This site poses a mixed problem. The target, the transcriptional antiterminator Rof from Leptolyngbya, offers a strand on which greasy side chains alternate with polar and charged ones, and beside it a flexible-looking, glycine-rich loop that carries exposed aromatic rings. A binder has to satisfy the strand's backbone, cover its nonpolar patches without burying unpaired charge, and still give the loop's aromatics something to rest against. The binder here is a nanobody, and each mutation is tried on the working design, meaning the best version so far. Every structure and every outcome below is computed; nobody has made these proteins or measured their binding, so whether any of them binds is unknown. Both chains are numbered sequentially from their first residue.

Target: MQPYQPIRCDLYDELVLLAMRHQSCTIVYQDAAHQKIVLEAQIVDVYSQNKQEFLRLQSGTILRLDTLVQVNQLKFKDGSGDFGNF

Starting nanobody: QVQLQESGGGLVQAGDSLRLSCAASGRTSSIKYMGWFRQAPGKEREFVAASDGFDILRDSVKGRFTISRNNAKNTVYLQMNSLKPEDTAVYYCVAGEEFIIATSSALQPSAYWGQGTQVTVSS

Predicted structure:
């Protein structure tokens, strides 16, 4: 289990603004298998619990904020990994 | 300068598996990602999976589809398991220098595209 790593405050604030706008976002997160998962969804809540920070999607899905890679054009983590030549 | 050749499509029953392949030839040293989009009749071409050093998957296929590659053969594979009728589409291979993570194919600058391979899943 990975310890929670807080995201920057300005990124947190941007997520709160997106939740207030009630608009679908392109969300990219990294799952437990280290895959990047891409979805379109509306963020309905951003909250703290047990010193960790989360968002909830309209579907009921909950993501811990330190798993986020990208929301719309907002980058949360570094880009692509190493890619060998073909 | 880069040619992409897909193979592996076909007609299958719901629940079946298929494996798509896409081989790149030509000046492939500029390629930094390879992946797959699909287009169902009457719909926009949508993202399925890509590999740019990380595996990137559309949420709706997570757990059913797997992307992999053989760098020595300049080939990317899409293993499609537990196929559903909604997976019916033409599957297009894509390659390029920078993958813009988005659901729409319109946002892939300077991408090379294959001709597509039909996947049909009957119920």
């Amino acid at each position: 289990m990975q310890p929670y790593q807080p995201i920057r405050c300005d990124l947190y604030d941007e997520l709160v603004l997106l939740a207030m706008r009630h608009q679908s976002c392109t969300i990219v997160y990294q799952d437990a298998a280290h895959q990047k998962i891409v979805l379109e969804a509306q963020i309905v809540d951003v909250y703290s619990q047990n010193k960790q920070e989360f968002l909830r999607l309209q579907s009921g899905t909950i993501l811990r904020l330190d798993t986020l890679v990208q929301v719309n054009q907002l980058k949360f983590k570094d880009g692509s990994g190493d890619f060998g030549n073909f | 300068q880069v040619q992409l050749q897909e193979s592996g499509g076909g007609l299958v029953q719901a629940g079946d598996s298929l494996r798509l392949s896409c081989a790149a030839s030509g000046r492939t040293s500029s390629i930094k990602y390879m992946g797959w989009f699909r287009q169902a009749p009457g719909k926009e071409r949508e993202f399925v999976a890509a590999s740019d050093g990380f595996d990137i998957l559309r949420d709706s296929v997570k757990g059913r589809f797997t992307i992999s590659r053989n760098n020595a053969k300049n080939t990317v594979y899409l293993q499609m398991n537990s196929l559903k009728p909604e997976d019916t589409a033409v599957y297009y291979c894509v390659a390029g220098e920078e993958f813009i993570i988005a659901t729409s194919s319109a946002l892939q600058p300077s991408a090379y595209w294959g001709q597509g391979t039909q996947v049909t899943v009957s119920s």

In the starting model, CDR2 does much of the work. The backbones of the binder's Asp55, Leu57 and Asp59 hydrogen-bond to the backbones of the target's Lys36 and Val38. The binder's Phe54 covers the target's Lys36, Ser80 and Gly81, while Ile31 and Met34 in CDR1 meet the loop aromatics. Framework residue Lys62 forms a salt bridge with the target's Asp31.

The first round tests G53M, in CDR2. Should G53M be adopted, the target is expected to be held far more weakly. Gly53 sits close to the target's Gly81, Asp82 and Phe83 with only marginal contact. Met53 finds no lasting contact of its own, and the whole binder moves in the model. A likely reason is size: a long side chain appears where there was none. The starting design stays the working design.

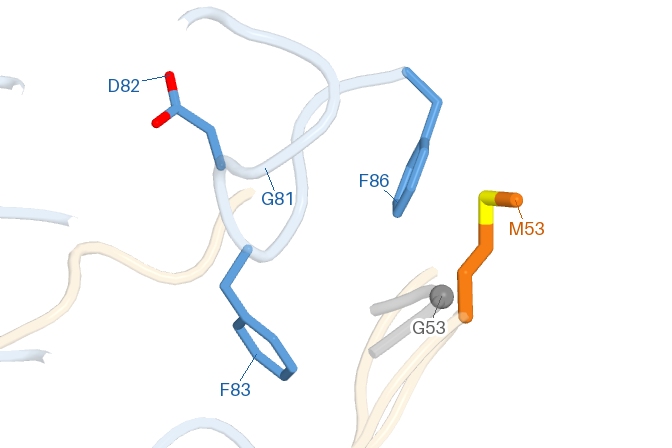
G53M in CDR2, with the old side chain gray, the new one orange and the target's Gly81, Asp82, Phe83 and Phe86 blue. Here and below, any dashes link polar atoms that lie close in one sampled model; some don't hold up in repeat predictions, and the text doesn't count them.

The next round takes D52S, also in CDR2. D52S is likely a serious setback, by prediction. Asp52 lies at the fringe of the target's Ser80, Gly81, Asp82 and Phe83. With Ser52 the model settles on no reliable placement, so the new contacts can't be read. The mutation removes a negative charge, but the contacts don't show why that should matter so much. It is not kept.

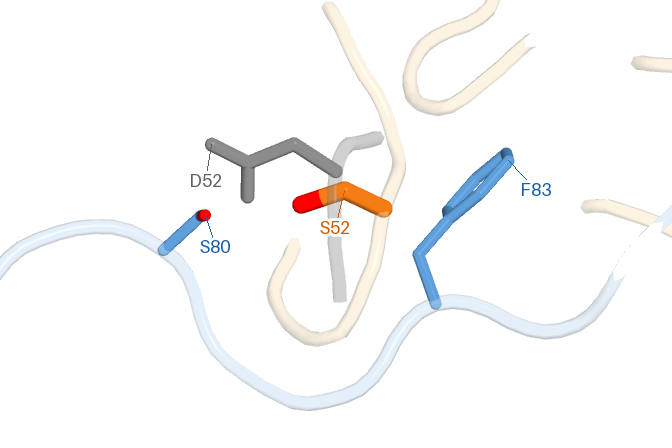
D52S laid onto the earlier design's pose, near the target's Ser80 and Phe83.

I56W enlarges a nonpolar CDR2 side chain. I56W seems to diminish the predicted affinity. Ile56 rests on the target's Lys36; Trp56 keeps that contact and adds Val28, yet the binder shifts as a whole. The extra contact evidently doesn't pay for the move, perhaps because the indole is too bulky for this spot. Ile56 remains.

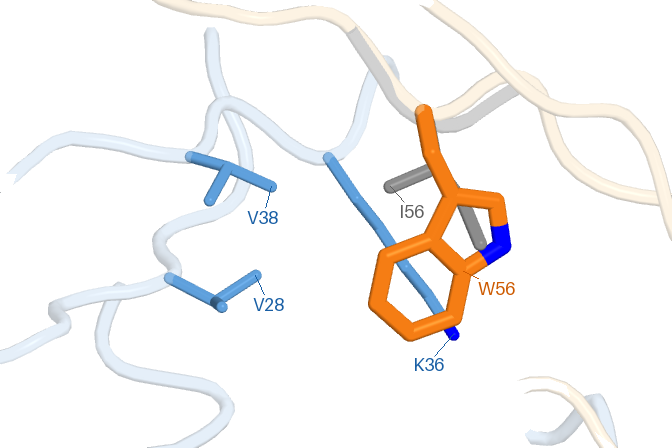
I56W beside the target's Val28, Lys36 and Val38.

I31S goes into CDR1. The computed binding call for I31S against the target is a large loss. Ile31 sits against the target's Phe83 and Phe86, and Ser31 holds neither. The pose moves, and Phe54 and Lys62 lose their packing against Lys36 and Asp31 of the target. A small polar side chain probably offers the two aromatic rings too little nonpolar surface. The working design is unchanged.

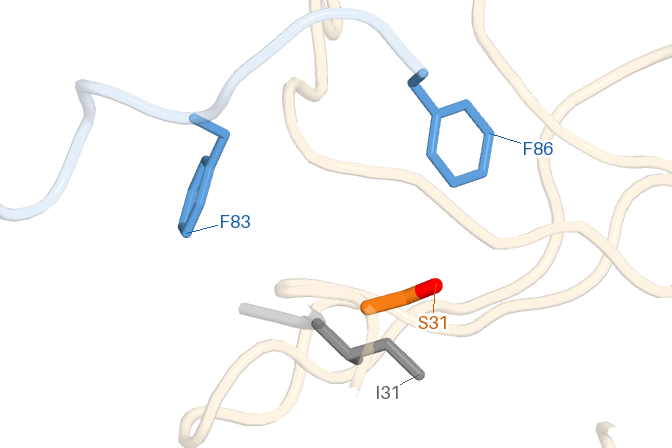
I31S facing the target's Phe83 and Phe86.

L57I swaps one branched nonpolar side chain for another in CDR2. The L57I variant's predicted grip on the target is no tighter or looser than before. Both residues make the same backbone hydrogen bonds with the target's Lys36 and Val38. Lys62 loses its packing against Asp31, at no evident cost. The similar size and polarity of the two side chains fit this result. Leu57 stays.

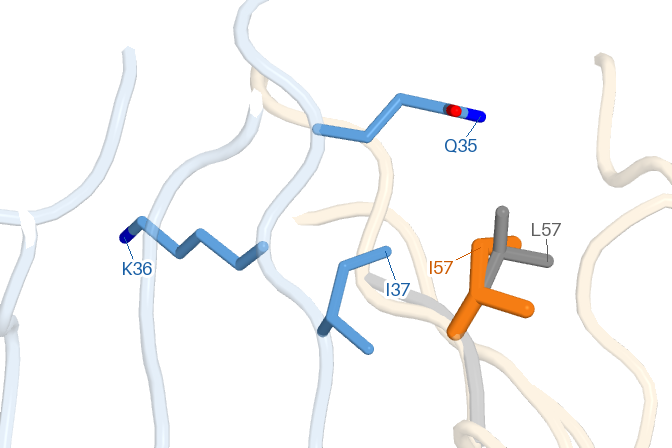
L57I next to the target's Gln35, Lys36 and Ile37.

I56R returns to position 56 with a positive charge. Should I56R be adopted, the model expects the target to be held far more weakly. Ile56 lies on the target's Lys36, and Arg56 gives no trustworthy placement, so its contacts remain unknown. Putting one positive charge near another is a plausible cause. Ile56 is retained.

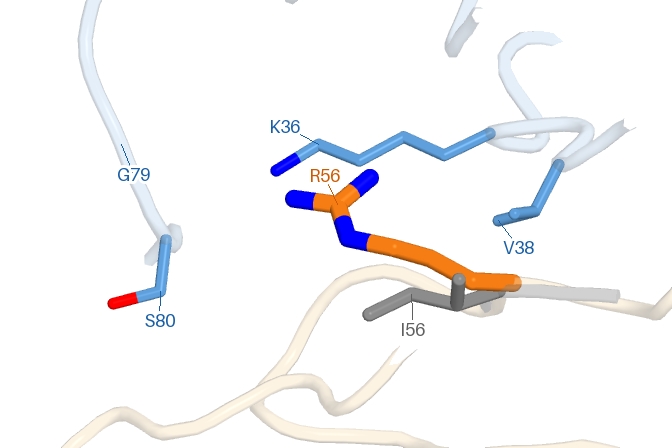
I56R laid onto the earlier design's pose, near the target's Lys36, Val38, Gly79 and Ser80.

T103G strips a side chain from CDR3. T103G is likely a major setback, according to the model. Thr103 only grazes the target's Glu40, Gly103 makes no steady contact, and the binder settles elsewhere. So slight a lost contact doesn't explain so large a drop; glycine's added flexibility in the loop may contribute. Thr103 stays.

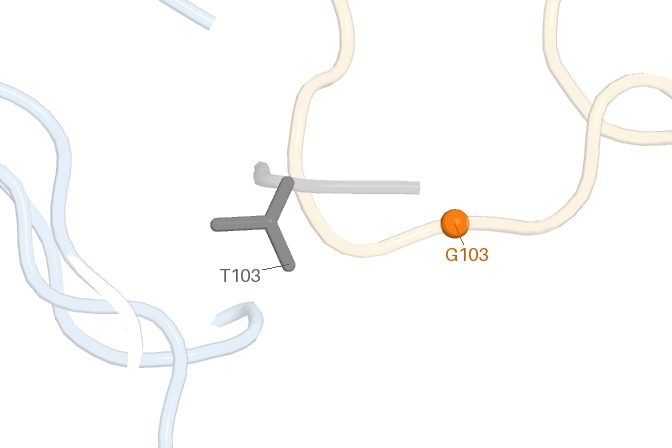
T103G with the old binder laid onto the new pose, where no target residue is close enough to be drawn.

R58D reverses a charge in CDR2. R58D seems to diminish the predicted affinity severely. Arg58 has only a marginal contact with the target's Val38, and Asp58 leaves the model without a dependable pose. The change from positive to negative is drastic, but the contacts don't reveal how it does its harm. The working design keeps Arg58.

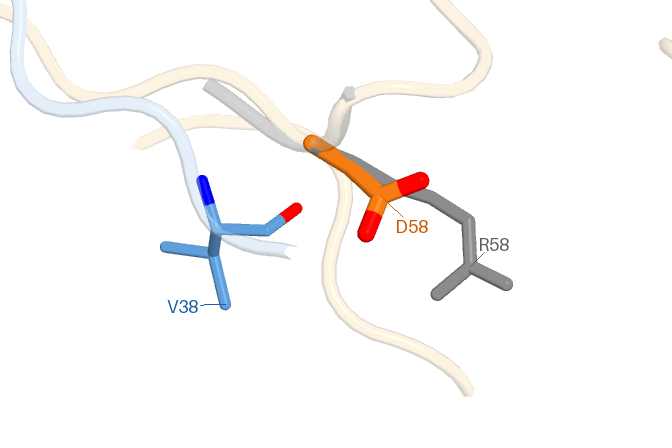
R58D laid onto the earlier design's pose, near the target's Val38.

L57K places a long, charged side chain at position 57. The predicted binding call for L57K against the target is a large loss. Lys57 keeps the backbone hydrogen bonds to Lys36 and Val38 and gains one to the target's Gln35. Even so, the binder shifts: Asp52, Ile56 and Ile101 now reach the target's Phe83, while Phe54 leaves Lys36. A new positive charge close to the target's own Lys36 may be unwelcome. Leu57 is kept.

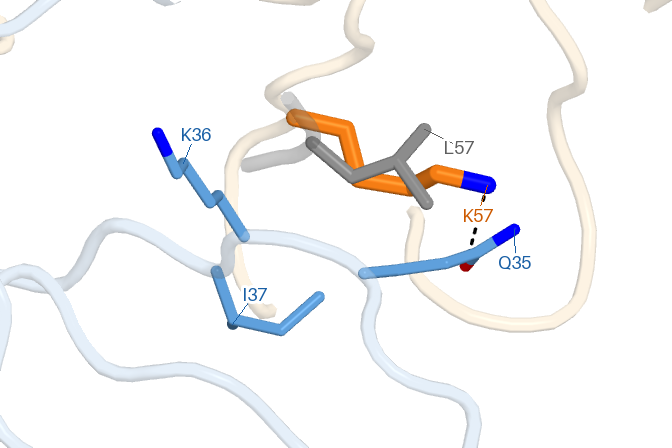
L57K beside the target's Gln35, Lys36 and Ile37.

F54L trims the aromatic side chain in CDR2. The F54L variant's modelled grip on the target is looser than before. Phe54 spans the target's Lys36, Ser80 and Gly81, joining strand to loop. Leu54 keeps only Lys36, probably because it lacks the ring's breadth. Phe54 remains.

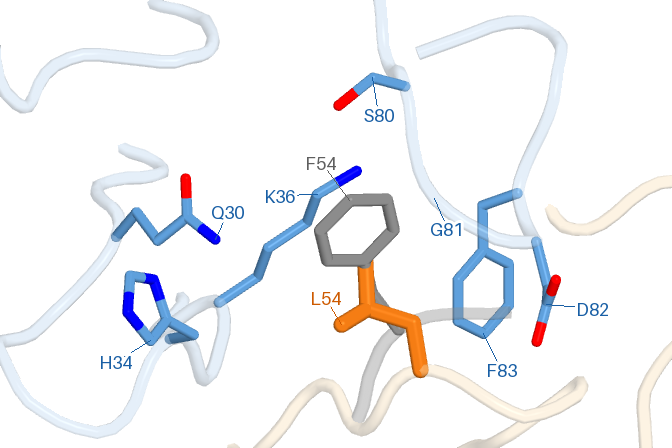
F54L among the target's Gln30, His34, Lys36, Ser80, Gly81, Asp82 and Phe83.

L57F brings an aromatic ring to position 57. Should L57F be adopted, the target is predicted to be held more tightly. Phe57 preserves the backbone hydrogen bonds to Lys36 and Val38, and its side chain now lies against the target's Gln35, which Leu57 does not engage. The larger, uncharged surface is a reasonable explanation. L57F is carried forward, and the working design now has Phe57.

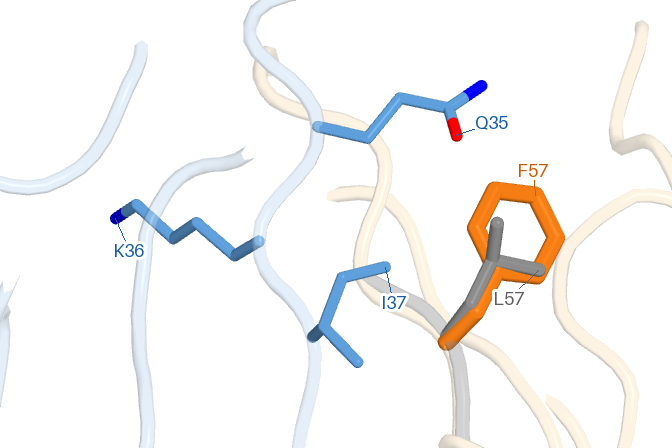
L57F against the target's Gln35, Lys36 and Ile37.

I31Q revisits CDR1. I31Q is likely a severe setback in the model's view. Ile31 rests on the target's Phe83 in the working design, and Gln31 has no steady contact. Met34 also loses Phe83 and Phe86, and Asp52 loses Ser80. Gln31 is longer than the Ser31 tried earlier and fares no better in kind, which suggests that polarity is the trouble here. Ile31 stays.

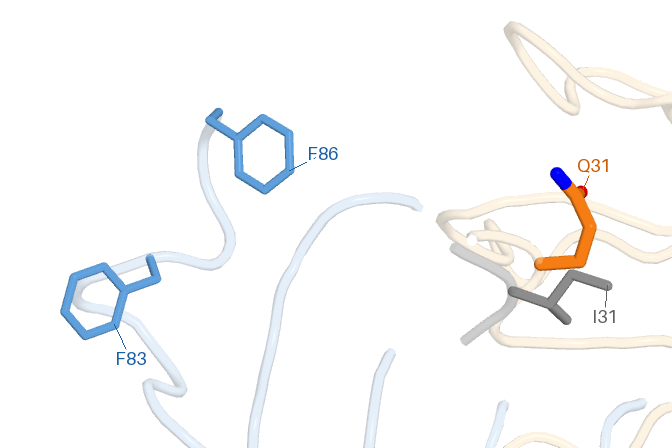
I31Q facing the target's Phe83 and Phe86.

G53Y tries an aromatic side chain at position 53. G53Y seems to diminish the predicted affinity sharply. Tyr53 only skims the target's Asn85, and the binder is displaced. Asp52 and Phe99 pick up Phe83, and Asp59 gains a hydrogen bond to Tyr29, but Ile31 and Met34 lose their hold on the loop aromatics. As with Met53, added bulk is the likely culprit. Gly53 is retained.

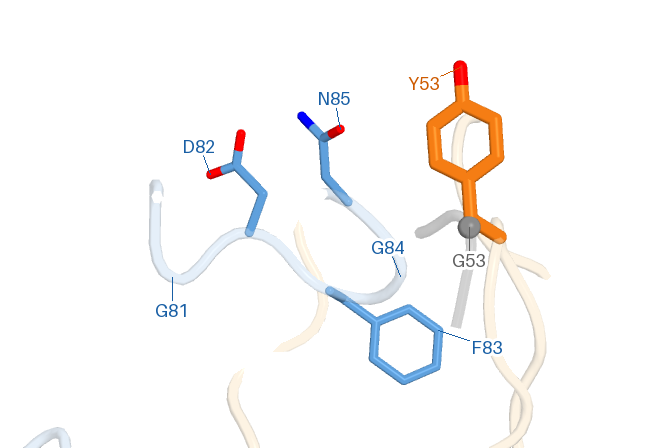
G53Y near the target's Gly81, Asp82, Phe83, Gly84 and Asn85.

K32D reverses a charge in CDR1. The expected binding call for K32D against the target is a loss. Lys32 has little contact with the target's Phe83, and Asp32 has none that lasts. The visible damage is next door, where Ile31 gives up Phe83 and Met34 gives up both Phe83 and Phe86. Why the charge swap would cause this isn't clear from the contacts. Lys32 stays.

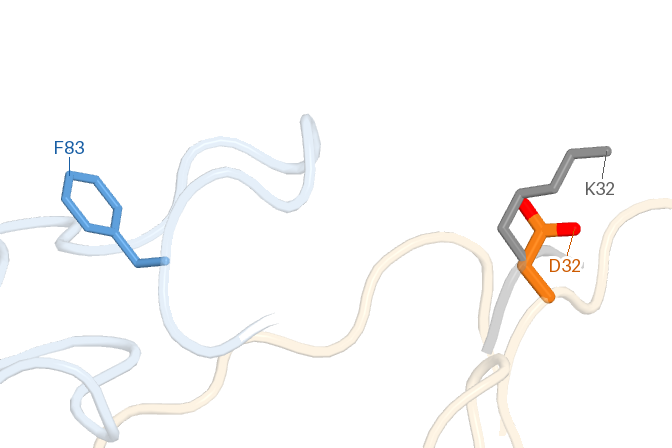
K32D near the target's Phe83.

D59G removes a charged side chain at the end of CDR2. The D59G variant's predicted grip on the target is tighter than before. Asp59 sets its side chain against the target's Ile37 and Leu39; Gly59 drops that packing but keeps the backbone hydrogen bond with Val38. A charge pressed against two greasy side chains is probably a poor match, so losing it may help. D59G is carried forward alongside Phe57.

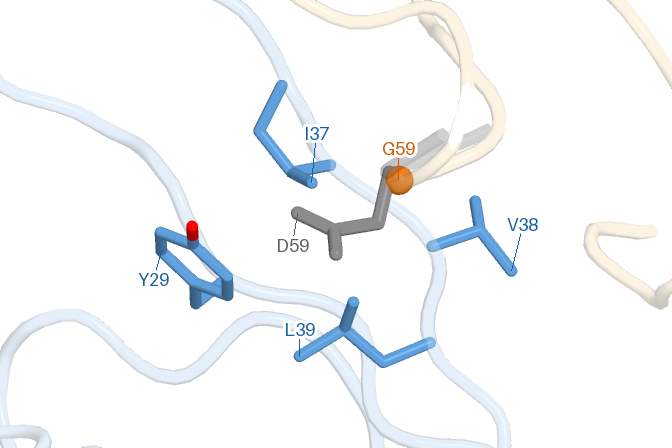
D59G beside the target's Tyr29, Ile37, Val38 and Leu39.

D55E lengthens an acidic side chain in CDR2. Should D55E be adopted, the target is expected to be held more weakly. Glu55 keeps the backbone hydrogen bond with Lys36 and adds a hydrogen bond to the target's Gln35. Against that, Asp52 loses its backbone hydrogen bond with Phe83, and Arg69 loses its hydrogen bond to the backbone of Asn85. The charge is the same, so the extra length is the likelier problem. Asp55 stays.

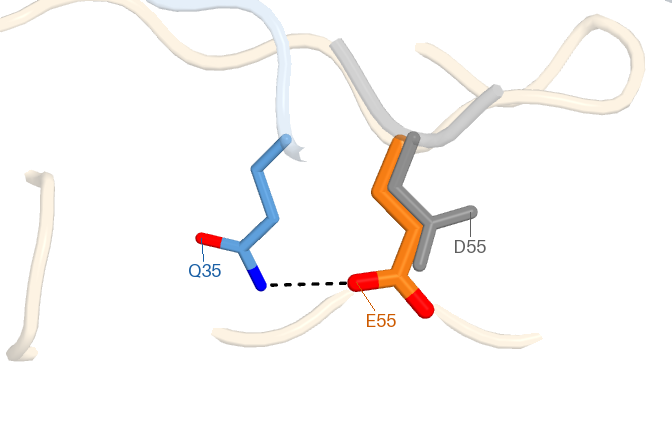
D55E near the target's Gln35.

F54N replaces the CDR2 aromatic with a small polar side chain. F54N is likely a setback, the model suggests. Phe54 covers Lys36, Ser80 and Gly81; Asn54 touches Asp82 instead. Asp52 loses Ser80 and its backbone hydrogen bond with Gly81, and Arg69 again loses the backbone of Asn85. Asparagine probably has too little nonpolar surface to replace the ring. Phe54 is kept.

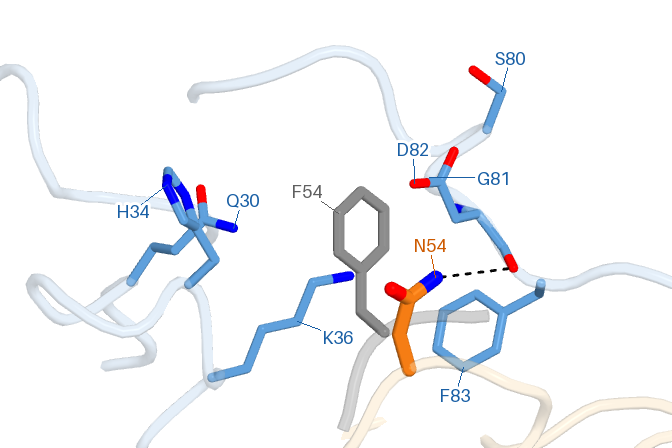
F54N among the target's Gln30, His34, Lys36, Ser80, Gly81, Asp82 and Phe83.

G59K puts a long, positively charged side chain at position 59. G59K seems to diminish the predicted affinity greatly. Lys59 retains the backbone hydrogen bond with Val38 and lies on Ile37 and Leu39, as Asp59 did. The binder shifts, however, and Ile31 and Met34 lose loop aromatics. Charge against nonpolar neighbors again looks like a poor fit. Gly59 stays.

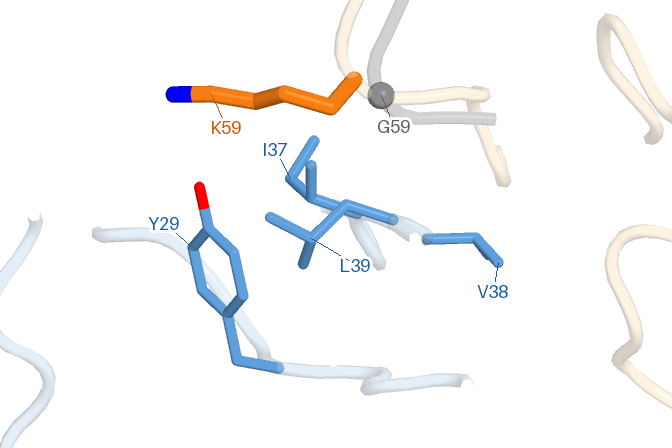
G59K beside the target's Tyr29, Ile37, Val38 and Leu39.

The best design overall therefore carries L57F and D59G, and it is predicted to bind better than the starting nanobody.

Final nanobody: QVQLQESGGGLVQAGDSLRLSCAASGRTSSIKYMGWFRQAPGKEREFVAASDGFDIFRGSVKGRFTISRNNAKNTVYLQMNSLKPEDTAVYYCVAGEEFIIATSSALQPSAYWGQGTQVTVSS

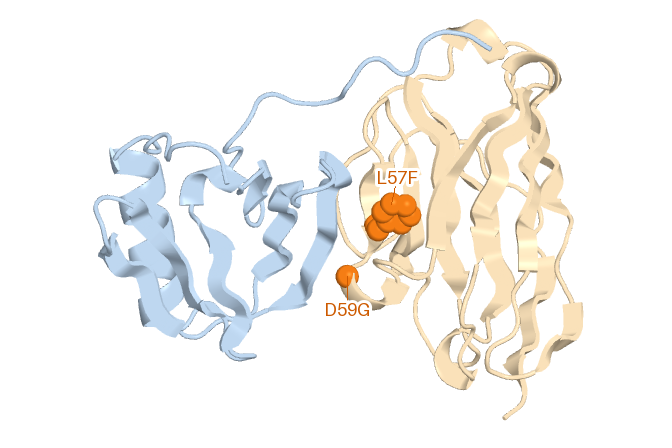
The whole final complex, with the target pale blue, the binder pale orange and the side chains that differ from the start shown as orange spheres.

What this target wants, as far as the predictions go, is a CDR2 that pairs by backbone with Lys36 and Val38 and chooses its side chains carefully. At binder position 57 they favor a broad, uncharged aromatic: Phe beats Leu, Ile merely matches Leu, and Lys does badly despite a new hydrogen bond. Position 59 favors no side chain at all over either charge tried beside Ile37 and Leu39. Position 54 needs the full aromatic ring to bridge Lys36 and the Ser80-Gly81 turn, and position 56 favors a mid-sized nonpolar side chain over a bulky or positively charged one. In CDR1, position 31 calls for a nonpolar side chain facing Phe83 and Phe86, with Met34 in support.

Position 53 is best left as glycine, since both larger side chains displace the binder. Asp52, Asp55, Arg58, Lys32 and Thr103 are also best left alone, though each was changed only once and the reasons are less certain. The salt bridge from the binder's Lys62 to the target's Asp31 persists in the final model but was never tested directly. Above all, the predictions warn against judging a mutation by the contact it adds: several gain one locally and lose more when the rest of the interface moves.